# Shaping a minibinder against a minor tail protein

The target was a minor tail protein, or possibly one domain of it. Its binding site combined strands bearing nonpolar and aromatic side chains with more polar loops, one of them acidic. The starting design was a helical minibinder of 64 residues.

Target sequence: MSEPSDISLTEAATGGVGIWAYTIYDHPADYPDQFVIRAWFVENGAVTAYEPVALADTLEDARALIPQGRERVPRTQADDPVIVESWV

Starting binder: MSKELYEVLEKLYEAIGSAPTAARIFLAIYGSDEEMERELEEIERTAKSDEEYLERFWEAWERR

A model of the two together, with the target as the first chain:
Amino acid sequence: MSEPSDISLTEAATGGVGIWAYTIYDHPADYPDQFVIRAWFVENGAVTAYEPVALADTLEDARALIPQGRERVPRTQADDPVIVESWV
Amino acid sequence: MSKELYEVLEKLYEAIGSAPTAARIFLAIYGSDEEMERELEEIERTAKSDEEYLERFWEAWERR
């Protein structure tokens, strides 16, 4: 059981008062069979990027793994097509 | 503080791989207003690269 299999556990283990943001990628080149959730932790002017915090077979499953209470940030036409959406 | 926020924007871009997504996450964290949203729409229509996108985004943000 290695990191990450549960986003909530990652947040708890990190601790701190910063802000978590997540981006869902649609079968990116490094995970061509998966939707991928990557997490970003922003605190005190620094950004920590994590290895993929979760993998999912469908977009619905990926969205279900995002912690509750987060706001959806939709992609735009100018975004890289592999990007589905972000959650803050 | 201004230098720290610029670094946040740049690090978000480097991590995420997309300037429009990085900018919108930045605004979700640090706040936006009507003028910033209007400027962002124009940047999205006219920027020819992610680098230009971020430069114009930062200039607009910094004026706030």

Binding was never measured; every structure and outcome described here was computed. Residues below belong to the binder unless identified as the target's.

## Mutant 1

K11W with T21Y was expected to reduce affinity greatly. Lys11 had rested on target Val47, and Thr21 had hydrogen-bonded to target Asp79 through both backbone and side chain. The mutant could not be placed reliably, perhaps because an aromatic ring was too bulky at one of these positions.

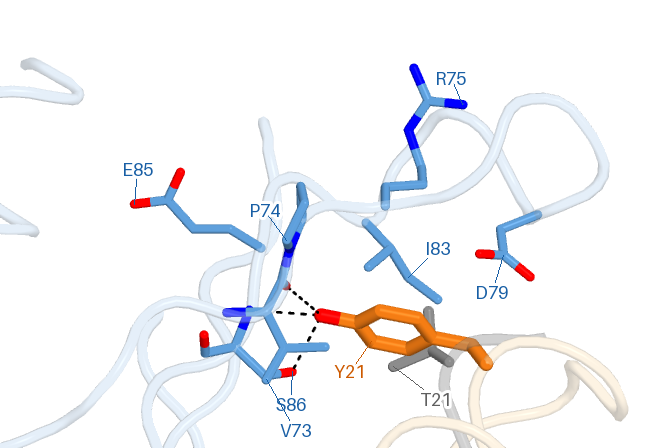
T21Y is shown near target Asp79 and Ser86, with the old side chain gray, the new one orange and target residues blue. Throughout, dashed lines are the polar contacts of just the one model drawn; the text counts only contacts that most of the models share.

## Mutant 2

With V8T and A28V, the modelled interface improved greatly. In helix 1, Val8 had merely touched target Gly45, whereas threonine, similar in shape but bearing a hydroxyl, hydrogen-bonded to the backbone of target Glu43 and Gly45. In helix 2, Val28 kept alanine's contact with target Val88 and also reached target Glu71. Ser18 gained a hydrogen bond to the backbone of target Asp80. Either change could have contributed, and both were carried forward.

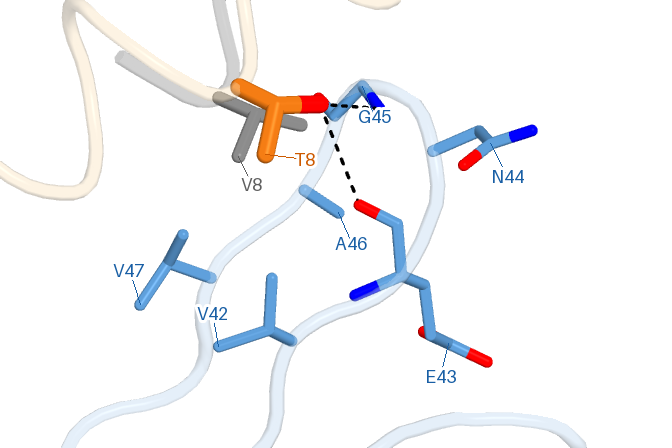
V8T is shown beside target Glu43 and Gly45.

## Mutant 3

Combining V28F, I29A, Y30E and E44H made the modelled interface deteriorate sharply from the best design so far. Ile29 had packed against target Ile19 and Val42, but alanine only grazed the former, while Phe28 traded target Glu71 for Ile19. Glu30 lost tyrosine's hydrogen bond to target Asn44. Although His44 added contact with target Pro74, the binder shifted, losing the backbone hydrogen bond between Ile16 and target Tyr25.

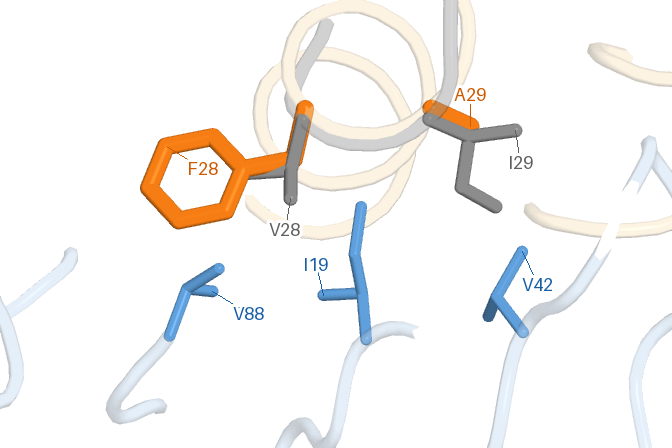
V28F and I29A are shown near target Ile19, Val42 and Val88, with the old binder laid onto the new pose.

## Mutant 4

The pair K11A and V28A was expected to reduce affinity. Ala11 still met target Val47, but Ala28 no longer reached target Glu71, and Ser18 lost its bond to target Asp80. This suggested that Val28 was useful, although the two changes were not separated.

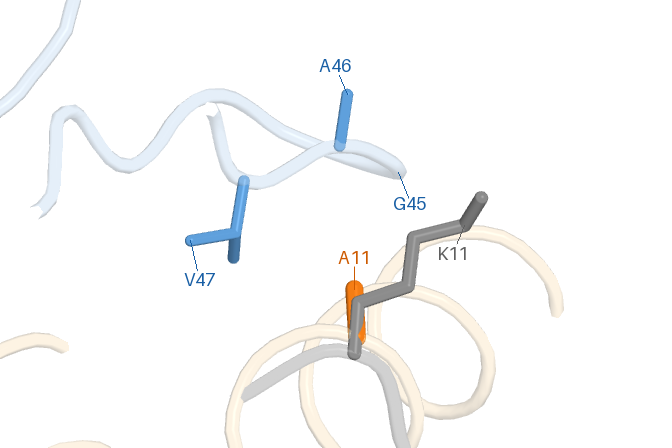
K11A is shown beside target Val47.

## Mutant 5

After L12Y, A15W, I16F and V28F, the modelled interface deteriorated severely. Leu12 had packed against target Val47, Ala15 and Ile16 against target Trp40, and Val28 against target Glu71 and Val88. No dependable pose emerged, suggesting too little room for four aromatic rings.

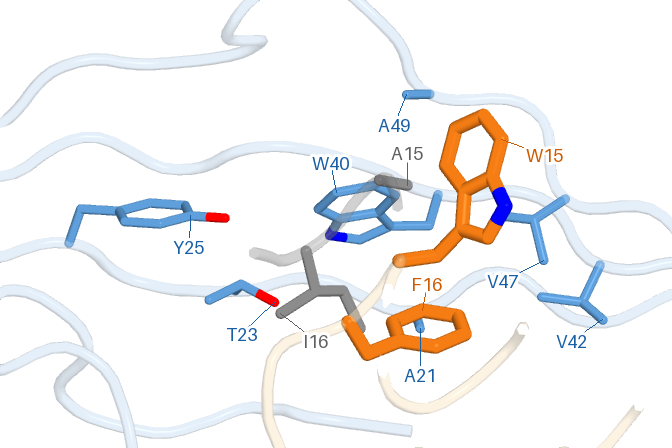
I16F and A15W are shown near target Tyr25 and Trp40.

## Mutant 6

E4S, L5A, T8V and I16T together were expected to reduce affinity substantially. Glu4 and Thr8 had held the target turn around Gly45, with Leu5 at its fringe. Valine lacks the bonding hydroxyl, and Thr16 would offer target Trp40 less nonpolar surface, but the mutant's placement was too uncertain to confirm either explanation.

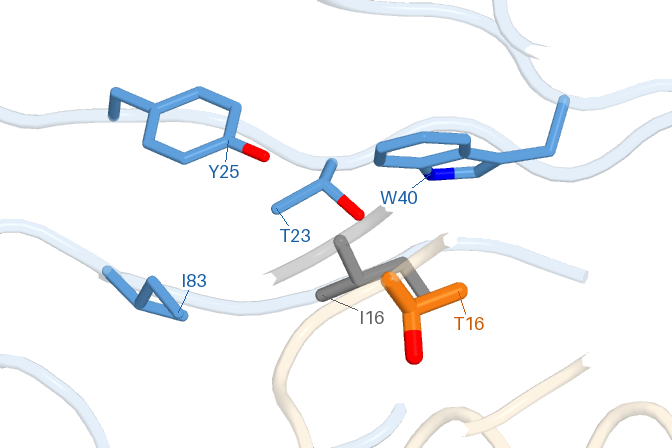
I16T is shown near target Tyr25 and Trp40.

## Mutant 7

The modelled interface deteriorated markedly with K11V, R24Y, I25S and I29Y. Ile25 had packed against target Ala21, Ser86 and Val88, whereas serine only skimmed the strands. Val11 scarcely reached target Val47, and Tyr24 stayed on target Val73. Tyr29 gained hydrogen bonds to target Asn44, apparently too little compensation as the binder shifted and lost bonds to target Gly45, Tyr25 and Asp80.

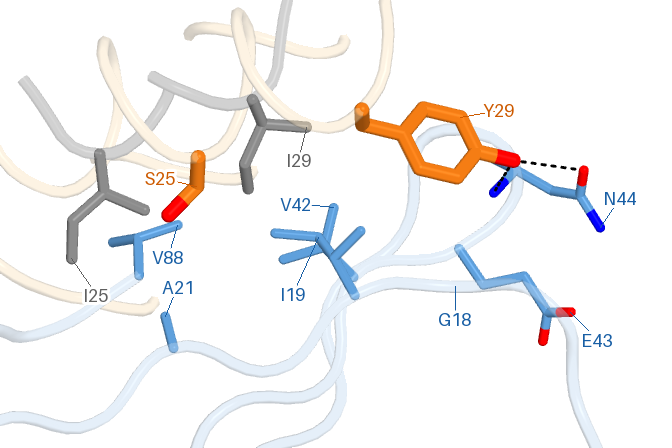
I29Y and I25S are shown near target Ile19, Ala21 and Asn44.

## Mutant 8

A large reduction in affinity was predicted for P20V, R24K, I25L and E44R. Val20 abandoned proline's contacts with target Ala78 and Asp79, and Leu25 moved from target Ser86 and Val88 toward Ile19 and Val42. Arg44 stayed on target Thr76. Lys24 formed a salt bridge with target Glu71, but the displaced binder lost bonds to target Gly45 and Tyr25, which may have mattered more.

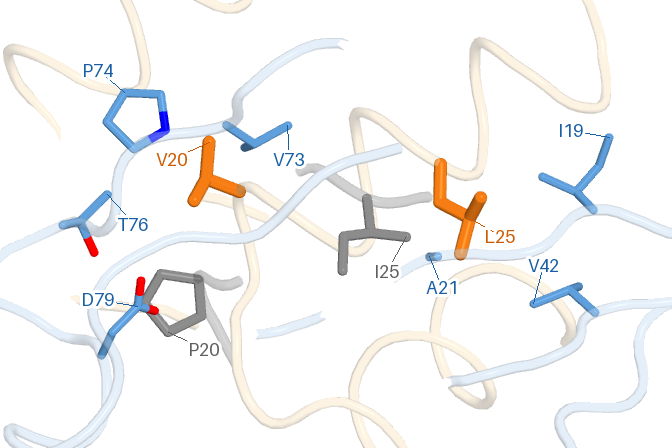
I25L and P20V are shown near target Ala21, Val42 and Thr76.

## Mutant 9

E10R with A15G left the expected affinity essentially unchanged. Position 10 made no lasting target contact before or after, and Gly15 only brushed target Trp40, where alanine had packed. That methyl group therefore seemed dispensable. The mutant was not retained.

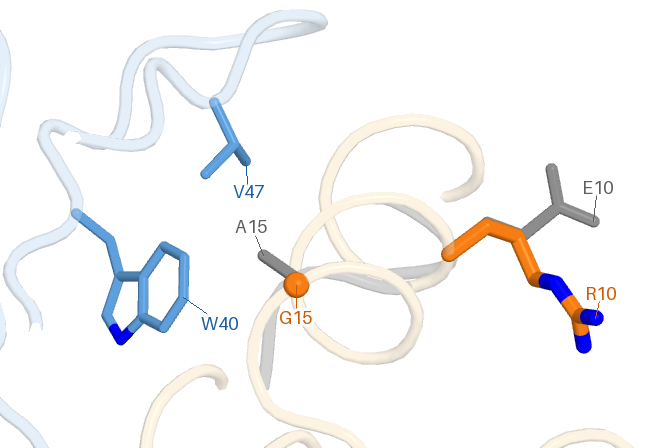
A15G and E10R are shown with target Trp40 and Val47.

## Mutant 10

With K11E, P20R, V28A and Y30L, the modelled interface deteriorated badly, leaving no trustworthy pose. Pro20 had lain against target Ala78 and Asp79. Arginine might seem suited to that acidic loop, but it lacks proline's compact rigidity. Altered contacts with target Val47, Glu71 or Asn44 at the other positions could equally have been responsible.

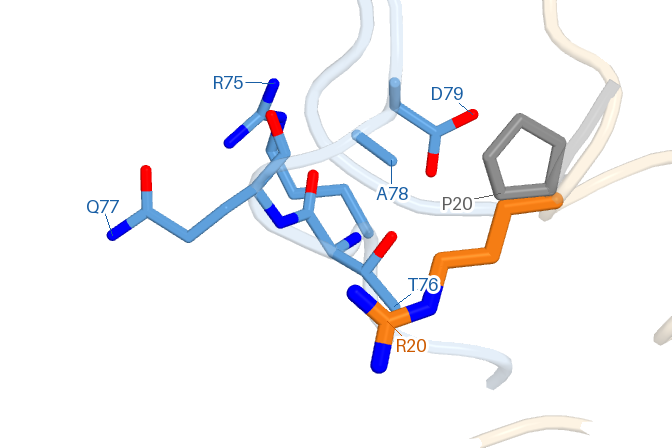
P20R is shown near target Ala78 and Asp79, with the mutant laid onto the earlier design's pose.

## Mutant 11

T8V and S18N were expected to reduce affinity strongly. Val8 touched target Gly45 but could not form threonine's hydrogen bonds. Asn18 kept serine's bond to the backbone of target Asp80 while losing the one to target Asp79. One or both small hydroxyl side chains thus appeared important.

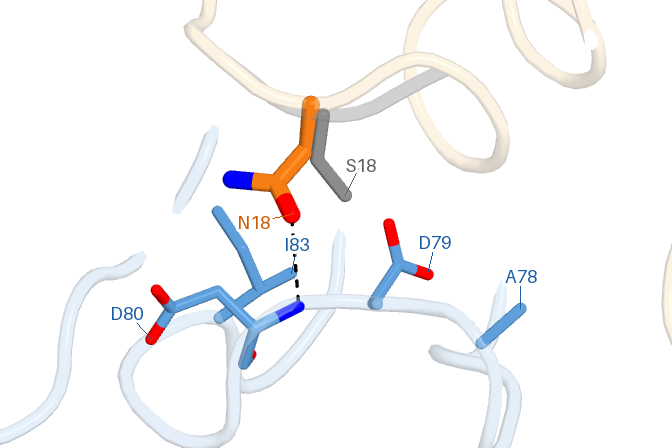
S18N is shown beside target Asp79, Asp80 and Ile83.

## Mutant 12

Introducing E4S, L5A, T8V and I29L caused the modelled interface to deteriorate greatly. Positions 4 and 5 let go of the target, and Val8 again offered only packing. Leu29 still met target Ile19 and Val42, yet the binder shifted, possibly because its hold on the target's Gly45 turn had loosened.

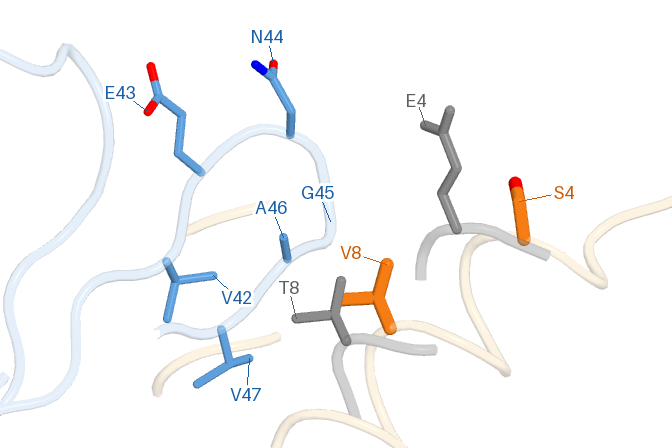
T8V and E4S are shown beside target Asn44 and Gly45.

## Mutant 13

For G17S, R24E, I25N and Y30R, predicted affinity fell steeply, and no reliable arrangement was found. Gly17, Arg24 and Tyr30 had adjoined target Asp80, Val73 and Asn44, respectively. Plausibly, polar Asn25 suited isoleucine's largely nonpolar patch poorly, or Glu24 was repelled by the acidic target.

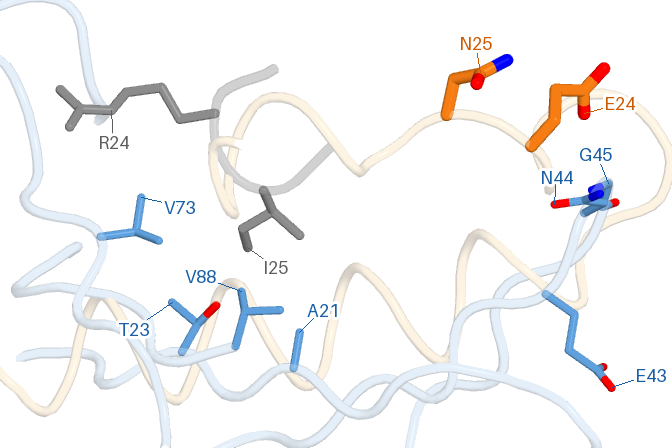
I25N and R24E are shown near target Ala21, Val73 and Val88, with the mutant laid onto the earlier design's pose.

## Mutant 14

L5Y with I29L was expected to reduce affinity greatly. Tyr5 lost leucine's faint contact with target Asn44. Leu29 kept isoleucine's partners, but the binder shifted and lost bonds to target Gly45 and Tyr25. Since every mutant replacing Ile29 had shifted, its particular shape may have helped seat the binder.

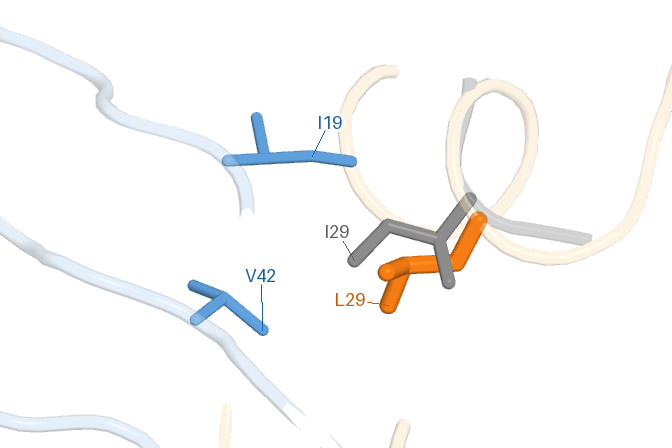
I29L is shown beside target Ile19 and Val42, with the old binder laid onto the new pose.

## Mutant 15

E10R, A15G, D33S and Y53I were expected to enhance affinity over the best design so far, still mutant 2. Gly15 again only brushed target Tyr25 and Trp40, and the other three positions had no lasting target contact before or after. Glu44 gained contact with target Ala78. Comparison with mutant 9 pointed to D33S, Y53I or both, though direct contacts did not explain why. All four changes were kept.

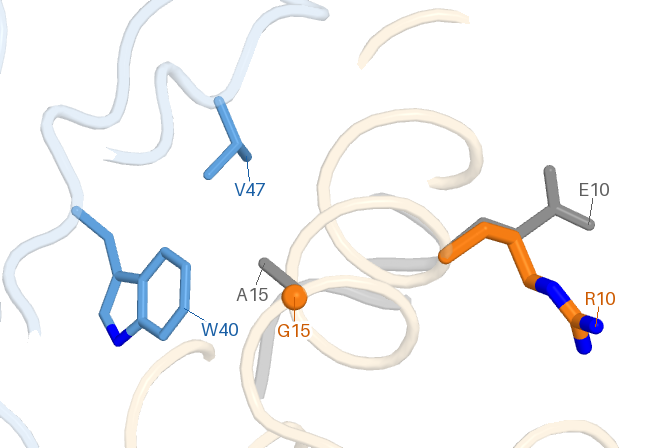
A15G and E10R are shown near target Trp40 and Val47.

## Mutant 16

On adding M1S, Y30F, E34P and M36I, the modelled interface improved. In mutant 15, Tyr30 had only grazed target Val42 and Glu43. Phenylalanine, lacking the hydroxyl, settled against that valine, while Ile29 also reached target Val88. Closer nonpolar packing was a plausible cause, although the other three changes, which made no lasting target contact, could have helped indirectly. All four were retained.

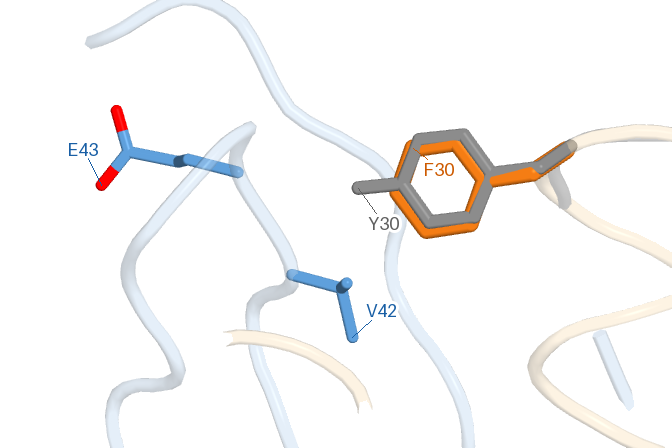
Y30F is shown beside target Val42 and Glu43.

## The final design and the target's preferences

Mutant 16 was the best overall, with a confidently modelled interface and an expected affinity far above that of the starting design.

Final binder: SSKELYETLRKLYEGIGSAPTAARIFLVIFGSSPEIERELEEIERTAKSDEEILERFWEAWERR

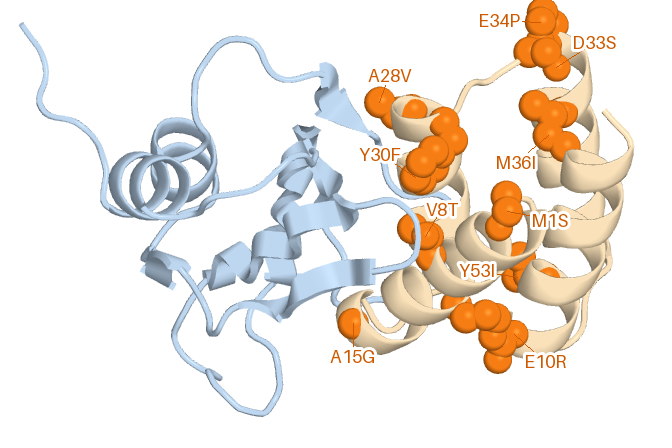
The final complex is shown with the target pale blue, the binder pale orange and side chains that differ from the start as orange spheres.

The predictions favored small hydroxyl side chains facing the target's loops: Thr8 for the backbone of target Glu43 and Gly45, and Ser18 and Thr21 for target Asp79, with compact Pro20 alongside. Across the strands they favored moderately sized nonpolar groups: Leu12 on target Val47, Ile16 on target Trp40, and Ile25, Val28 and Ile29 over the patch formed by target Ile19, Ala21, Val42 and Val88, with Phe30 adjoining.

Most changes were tested in groups, so individual preferences remained inferences. The predictions disfavored combinations that crowded the interface with aromatic rings, removed those hydroxyls, or replaced Ile25 or Ile29, even with leucine. New polar contacts did not rescue designs that slid away from their hydrogen bonds to target Gly45 and Tyr25.